Client: What are we starting from, and how does it sit?

The target, a discoidin domain-containing protein from Actinomycetes: MTGTVDRAGITASGRATARTAAPAPDGTQHLSHSATATASSVEGGLPRLAARMANDGDPGTRWASSHSDNQWLQLELAAPSTVESVELDWEQACAKSFAIDVSVDGTTWTRAATVDQGTCGTDLVRLPDTGPVRFVRMQGLTRATPYGYSLHELRVFGNPV

The starting design, an 81-residue minibinder: MLSASWRSLYDPDTGEPLELDDSLSIAELVALFHYHLRRFREFLRWLREDGDDAEYRRARRRYRRVAREIGRQLREARRAA

A model of the two together, with the target as the first chain:
């Protein structure tokens, strides 16, 4: 039902760009900074492109994947949480299309949203109520460039349970 | 995987450029060229700061070859237009 449509978040959040500490939506907490980031790959194994660069709060850093469509970045949340929305601050090597998958255990995944036309800027993705989860994953589907995926930030908004 | 997707820009073993998707528009090729050059400068800067001379030289050669191939395809696309 949800998650296949880009919302007005890009236009609404464009004041200082989502990179510069956009506040959490009302009634939610910003869950990303306490989370542990991991990824399917890191371009060239370079430390400057590691997964943690996507949840370090620094808009000048980025994660970058190997150069193929089937790549992902995920956050293990500090506590089981309900997740209301995810905001992606893409670097130029962005996803044409991608999904948001969630999991309780890191092995069994539920597709919470699919974005068929990403903006290559800031994508705000609202999620359906999946109950509490521990993992939130950006799953690449198709790249917009011949490079991999690259994210300045993956932000998760919700509430710990 | 079923939808159109990009090939790698280069053979990871040899560093030689691979053929780009021949359906790219002039605008797409221009954007790719500029982005490749920005990544090229960034990556070489990091190798100067963190890496060694041999790694720097290999990366420089690889990125130059890819830049030349993108440029060649852009020139051909402009001639055909």
């Amino acid at each position: 039902m949800t998650g296949t449509v880009d919302r007005a978040g890009i236009t609404a959040s464009g004041r200082a760009t989502a990179r510069t500490a956009a506040p959490a939506p009302d009634g939610t907490q910003h869950l990303s900074h306490s989370a542990t980031a991991t990824a399917s790959s890191v371009e060239g194994g370079l430390p400057r492109l590691a997964a943690r660069m996507a949840n370090d709060g620094d808009p000048g850093t980025r994660w970058a994947s190997s150069h193929s469509d089937n790549q992902w970045l995920q956050l293990e949340l500090a506590a089981p949480s309900t997740v209301e929305s995810v905001e992606l601050d893409w670097e130029q090597a962005c996803a044409k299309s991608f999904a948001i998958d969630v999991s309780v255990d890191g092995t069994t995944w539920t597709r919470a949203a699919t974005v068929d036309q990403g903006t290559c800027g800031t994508d705000l993705v609202r999620l359906p109520d999946t109950g509490p989860v521990r993992f939130v994953r950006m799953q690449g589907l198709t790249r917009a460039t011949p490079y991999g995926y690259s994210l300045h930030e993956l932000r998760v908004f919700g509430n710990p349970v | 995987m079923l939808s159109a997707s990009w090939r790698s820009l280069y053979d990871p073993d040899t560093g030689e450029p691979l053929e780009l998707d021949d359906s790219l528009s002039i605008a797409e090729l221009v954007a790719l060229f500029h982005y490749h050059l920005r990544r090229f400068r960034e990556f070489l800067r990091w190798l100067r700061e963190d890496g060694d001379d041999a790694e720097y030289r290999r990366a420089r050669r690889r990125y130059r070859r890819v830049a030349r191939e993108i440029g060649r395809q852009l020139r051909e696309a402009r001639r055909a237009a």

Consultant: All structures and binding effects here are computed predictions; none is measured. The binder lays its first helix across the target's loops. Binder L32, Y35 and H36 meet target P146, Y147 and the stretch from E91 to A93, while F43 and W46 reach target L46, R48 and L49. Binder R38, R39 and E42 form salt bridges with target E91, E43 and R62 respectively, and binder E49 and D50 pair with target R48.

Client: Would the variant with L to W at binder position 32 bind less well than the starting design?

Consultant: Yes, far less well, by prediction. Leucine rests against target P146 and Y147, whereas tryptophan yields no reliable pose. Its double ring is probably too bulky there.

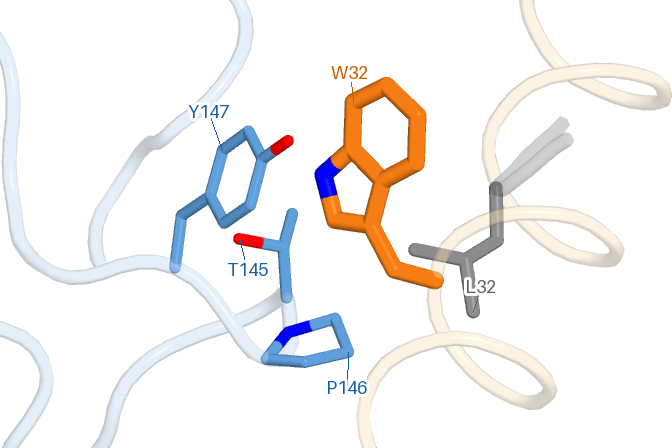
L to W at binder position 32 near target T145, P146 and Y147, with the old side chain gray, the new one orange and target residues blue. These views use one predicted model apiece and draw its polar contacts as dashes; only those that persist from model to model count as bonds in the text.

Client: Is W to F at position 6, with R to T at position 38, a gain or a loss?

Consultant: A predicted loss. Neither residue at position 6 steadily touches the target. Binder R38, however, gives up a salt bridge to target E91 and a hydrogen bond to Q92, which short, neutral threonine does not replace. That may be the cause, though the substitutions come together.

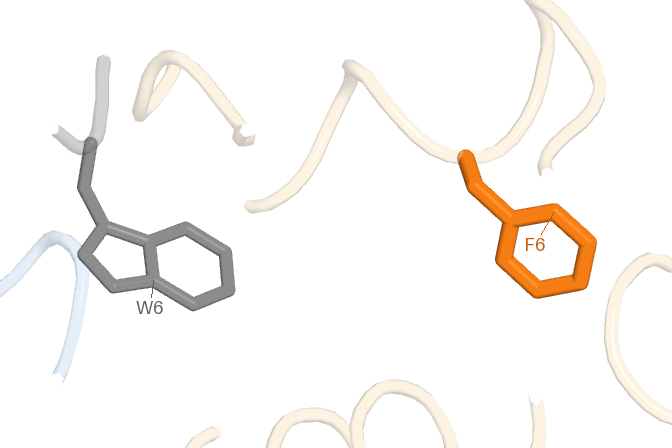
W to F at position 6, with the old binder laid onto the new pose and no target residue close enough to draw.

Client: Would D to Y at position 13 compromise the hold on the target?

Consultant: Unlikely; the hold is predicted to tighten. Aspartate makes no lasting contact from this binder loop. Tyrosine lies against target E43, L46 and L49 and hydrogen-bonds to R62, and the pose shifts. A ring with a polar tip seems to suit this partly greasy, partly charged patch. This becomes the best design so far.

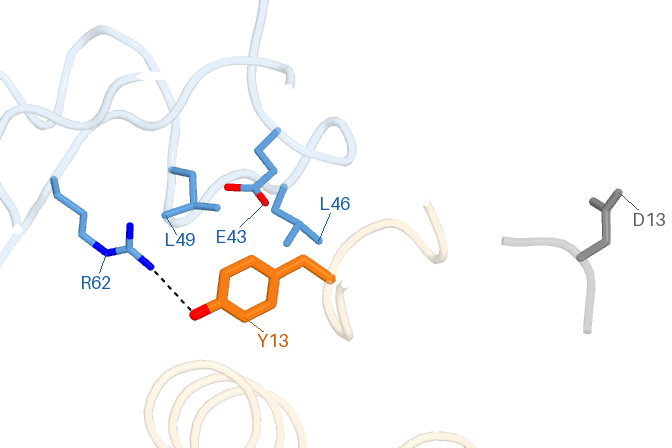
D to Y at position 13 near target E43, L46, L49 and R62, with the old binder laid onto the new pose.

Client: What consequence does R to D at position 39 have?

Consultant: Predicted binding becomes much weaker, with no dependable pose. Binder R39, although near the positive target R62, pairs with target E43 and leans on Y147. Aspartate probably lacks that reach and would repel E43.

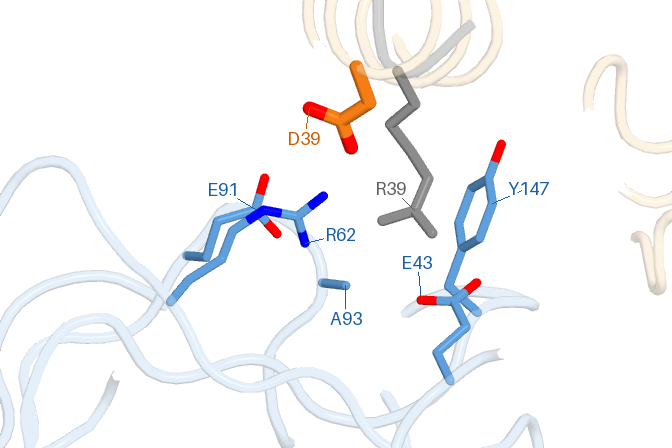
R to D at position 39 near target E43, R62, E91, A93 and Y147, with the variant laid onto the earlier pose.

Client: Were the binder to carry L to Q at position 24 and H to S at position 36, how would it fare?

Consultant: Better than the best design so far, in the prediction, so both carry forward. Position 24 makes no steady contact either way, and serine keeps histidine's hydrogen bond to target Y147. Binder L9 now meets target P146, L32 reaches T145, and the backbone of Y10 bonds to Y147. Binder D11 loses contact with target H67 but escapes the like charge of E43. The smaller serine may let the binder settle closer, though neither substitution is isolated.

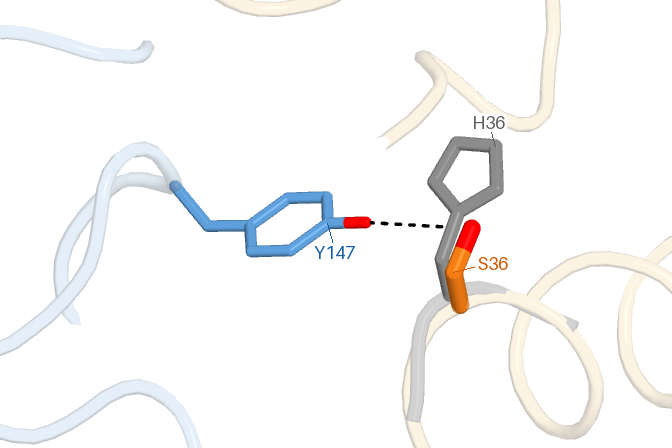
H to S at position 36 beside target Y147.

Client: If we make Y to F at position 10 and L to T at position 18, do we lose affinity?

Consultant: Yes, predicted affinity falls. Binder position 10 loses its backbone hydrogen bond to target Y147. Phenylalanine has the same backbone, so this suggests a local rearrangement. At position 18, leucine spans target H67 and Y147, while the shorter threonine touches P146 and Y147. Either substitution could be responsible.

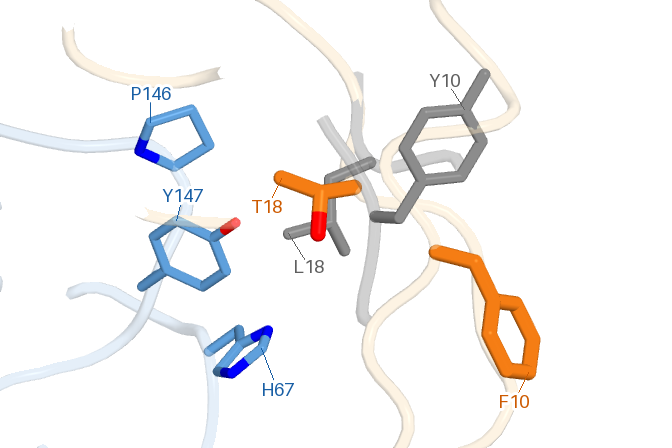
L to T at position 18 and Y to F at position 10 near target H67, P146 and Y147.

Client: Would L to Q at position 18, with R to E at position 38, bind less well than the best design so far?

Consultant: Yes, it is expected to. Glutamine trades leucine's nonpolar contacts for hydrogen bonds to target H67 and the P146 backbone. Glutamate only grazes target Q92, to which arginine bonded, and binder Y10 loses its backbone bond to target Y147. The new hydrogen bonds apparently do not repay these losses.

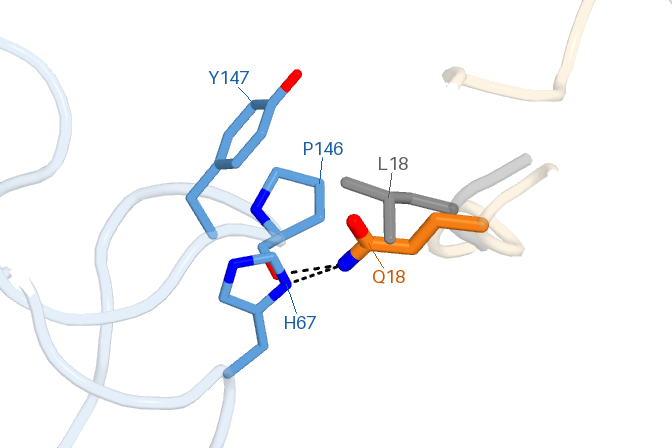
L to Q at position 18 near target H67, P146 and Y147.

Client: In your view, is D to N at position 50 a gain or a loss?

Consultant: A large predicted loss. Asparagine is similar in size but uncharged, and the salt bridge to target R48 disappears. Binder W46 also leaves target L49. Despite new contacts elsewhere, the negative charge appears important for securing this end of the helix.

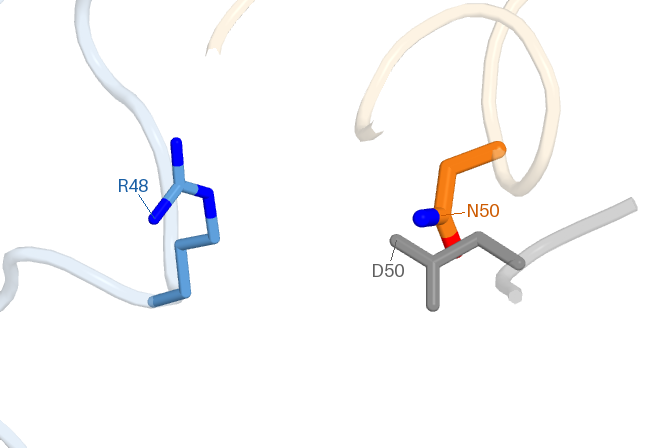
D to N at position 50 beside target R48.

Client: Would L to A at position 18, with D to T at position 50, compromise the hold?

Consultant: Yes, severely, in the prediction; no credible pose emerges. Alanine is probably too small to replace leucine against target H67 and Y147, and threonine has no charge for R48. Losing that charge is costly by itself, so alanine's share is unclear.

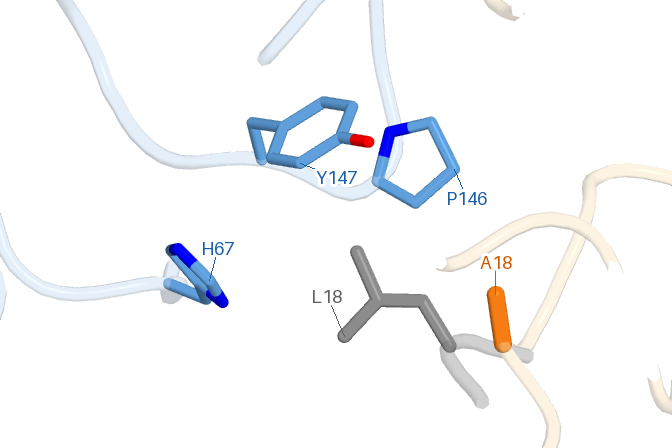
L to A at position 18 near target H67, P146 and Y147, with the variant laid onto the earlier pose.

Client: What does L to Y at position 32 do to binding?

Consultant: Modelled binding becomes weaker. Tyrosine keeps leucine's contact with target T145 and adds P146, so the contacts do not explain the result. Together with tryptophan, it suggests that large rings fit poorly here.

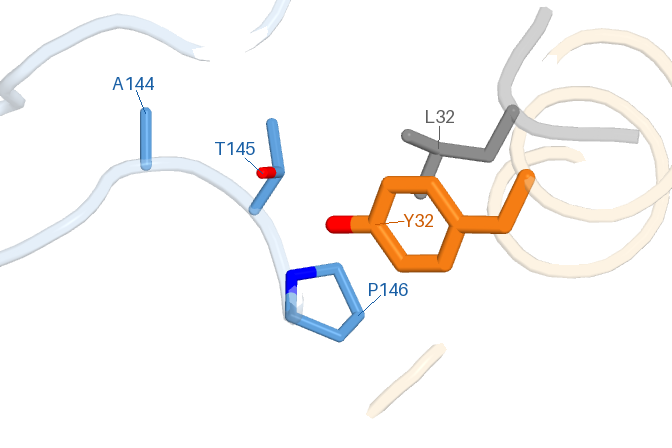
L to Y at position 32 near target A144, T145 and P146.

Client: With L to F at position 18 and E to K at position 42, how would the binder fare?

Consultant: Far worse than the best design so far, by prediction, and without a trustworthy pose. Binder E42 pairs with target R62, which lysine would repel. Phenylalanine might also crowd target H67 and Y147, where leucine sits; the effects cannot be separated.

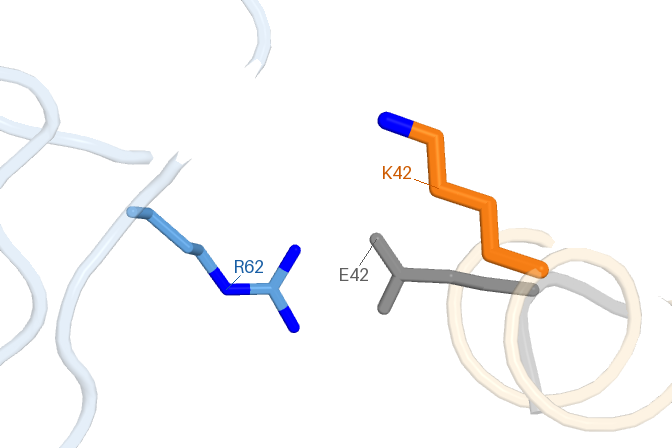
E to K at position 42 beside target R62, with the variant laid onto the earlier pose.

Client: If we make Y to N at position 35, do we lose affinity?

Consultant: Yes, predicted affinity drops sharply, and the pose becomes uncertain. Binder Y35 hydrogen-bonds to target E91 and nestles among E91, Q92, A93 and Y147. Asparagine is polar too, but probably too short to fill that space.

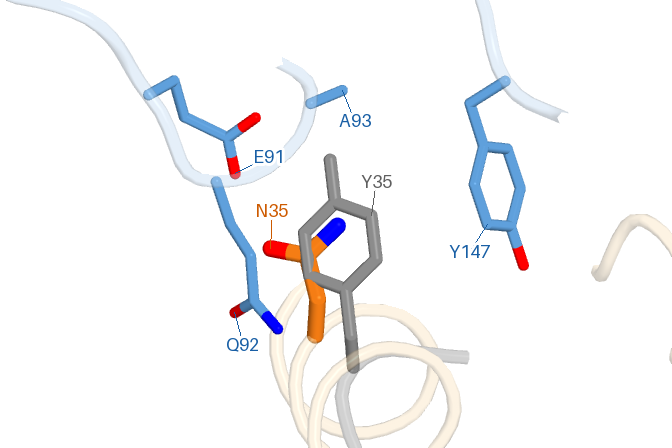
Y to N at position 35 near target E91, Q92, A93 and Y147, with the variant laid onto the earlier pose.

Client: Would L to A at position 9, with E to V at position 19, bind less well?

Consultant: No, it is predicted to bind better, and becomes the best design so far. Alanine touches target Y147 as well as leucine's partner, P146. Valine, like glutamate, only brushes P146. Binder L18 and L20 gain contacts with target P146 and T145 respectively, and binder D22 pairs with target K96. Less bulk at position 9 may allow a closer approach, though valine could contribute.

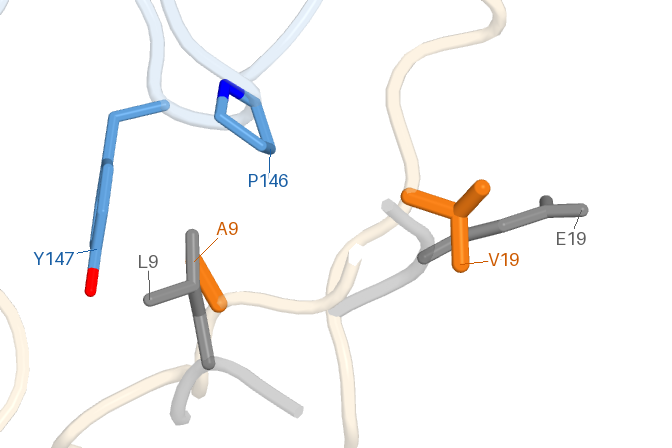
L to A at position 9 and E to V at position 19 near target P146 and Y147.

Client: Is A to R at position 9, with D to K at position 22, a gain or a loss?

Consultant: A heavy loss, as computed. Arginine loses alanine's contacts with target P146 and Y147, and lysine cannot keep the salt bridge to K96. Binder Y10, Y13 and L18 lose contacts too. Bulk and charge reversal may both displace this region.

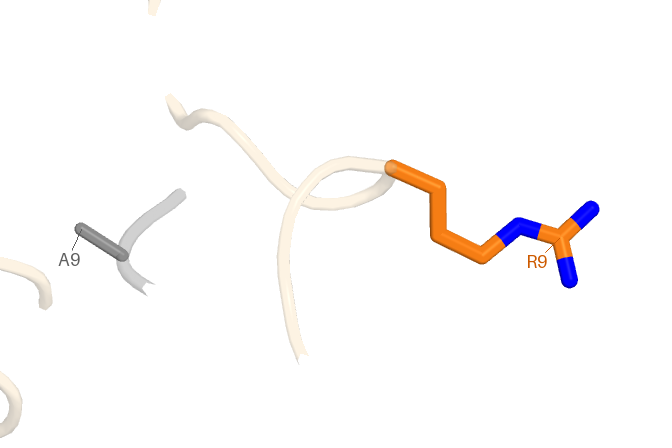
A to R at position 9, with the old binder laid onto the new pose and no target residue close enough to draw.

Client: Would R to V at position 7, with Y to N at position 35, compromise the hold?

Consultant: Yes, the predicted hold is much weaker. Position 7 has no stable target contact before or after. The pose shifts, and asparagine retains only target Q92 among tyrosine's partners. Since that substitution alone also fares badly, it is the likely cause.

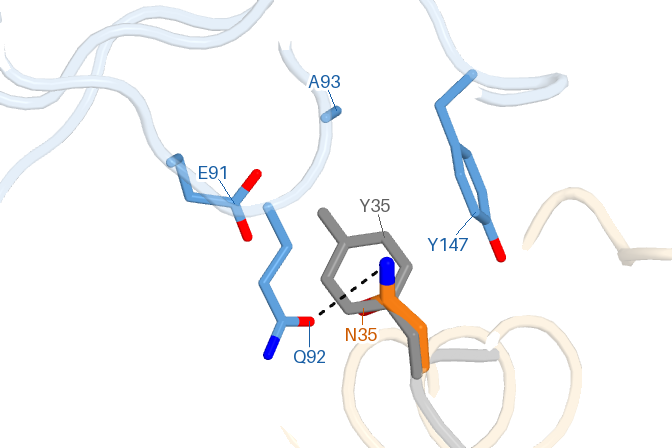
Y to N at position 35 near target E91, Q92, A93 and Y147.

Client: Which design is best overall?

Consultant: The one combining D to Y at position 13, L to Q at 24, H to S at 36, L to A at 9 and E to V at 19. It is predicted to bind far better than the start, with a confidently modelled interface.

Its sequence: MLSASWRSAYDPYTGEPLVLDDSQSIAELVALFHYSLRRFREFLRWLREDGDDAEYRRARRRYRRVAREIGRQLREARRAA

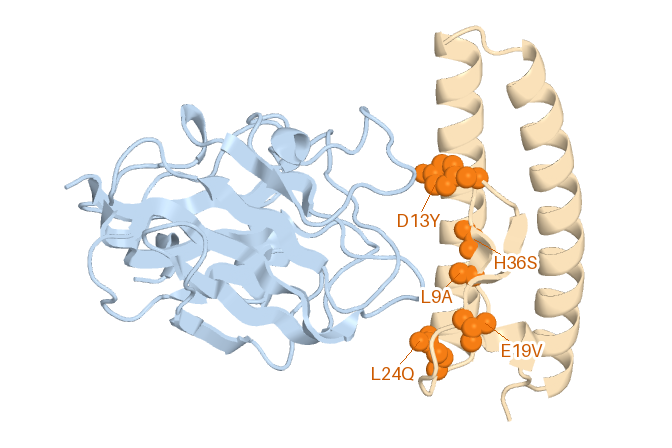
The final complex, with the target pale blue, the binder pale orange and side chains that differ from the start as orange spheres.

Client: What does this target want from a binder?

Consultant: The predictions favor close packing around target T145, P146 and Y147. The binder supplies leucines at 18, 20 and 32, small side chains at 9 and 36, and the backbone of Y10, although the evidence at 9, 18 and 36 comes from paired substitutions. Tyrosine is favored at 35, beside target E91, and at 13, against target E43 and L46.

Around these, the predictions favor complementary charges: binder R39 for target E43 and D50 for R48, and, less directly supported, E42 for R62 and D22 for K96. Binder R38 bonds to target Q92, while W46 and E49 also engage target R48. The predictions disfavor large rings at 32, shortening Y35 to asparagine, neutralizing D50 and reversing the paired charges.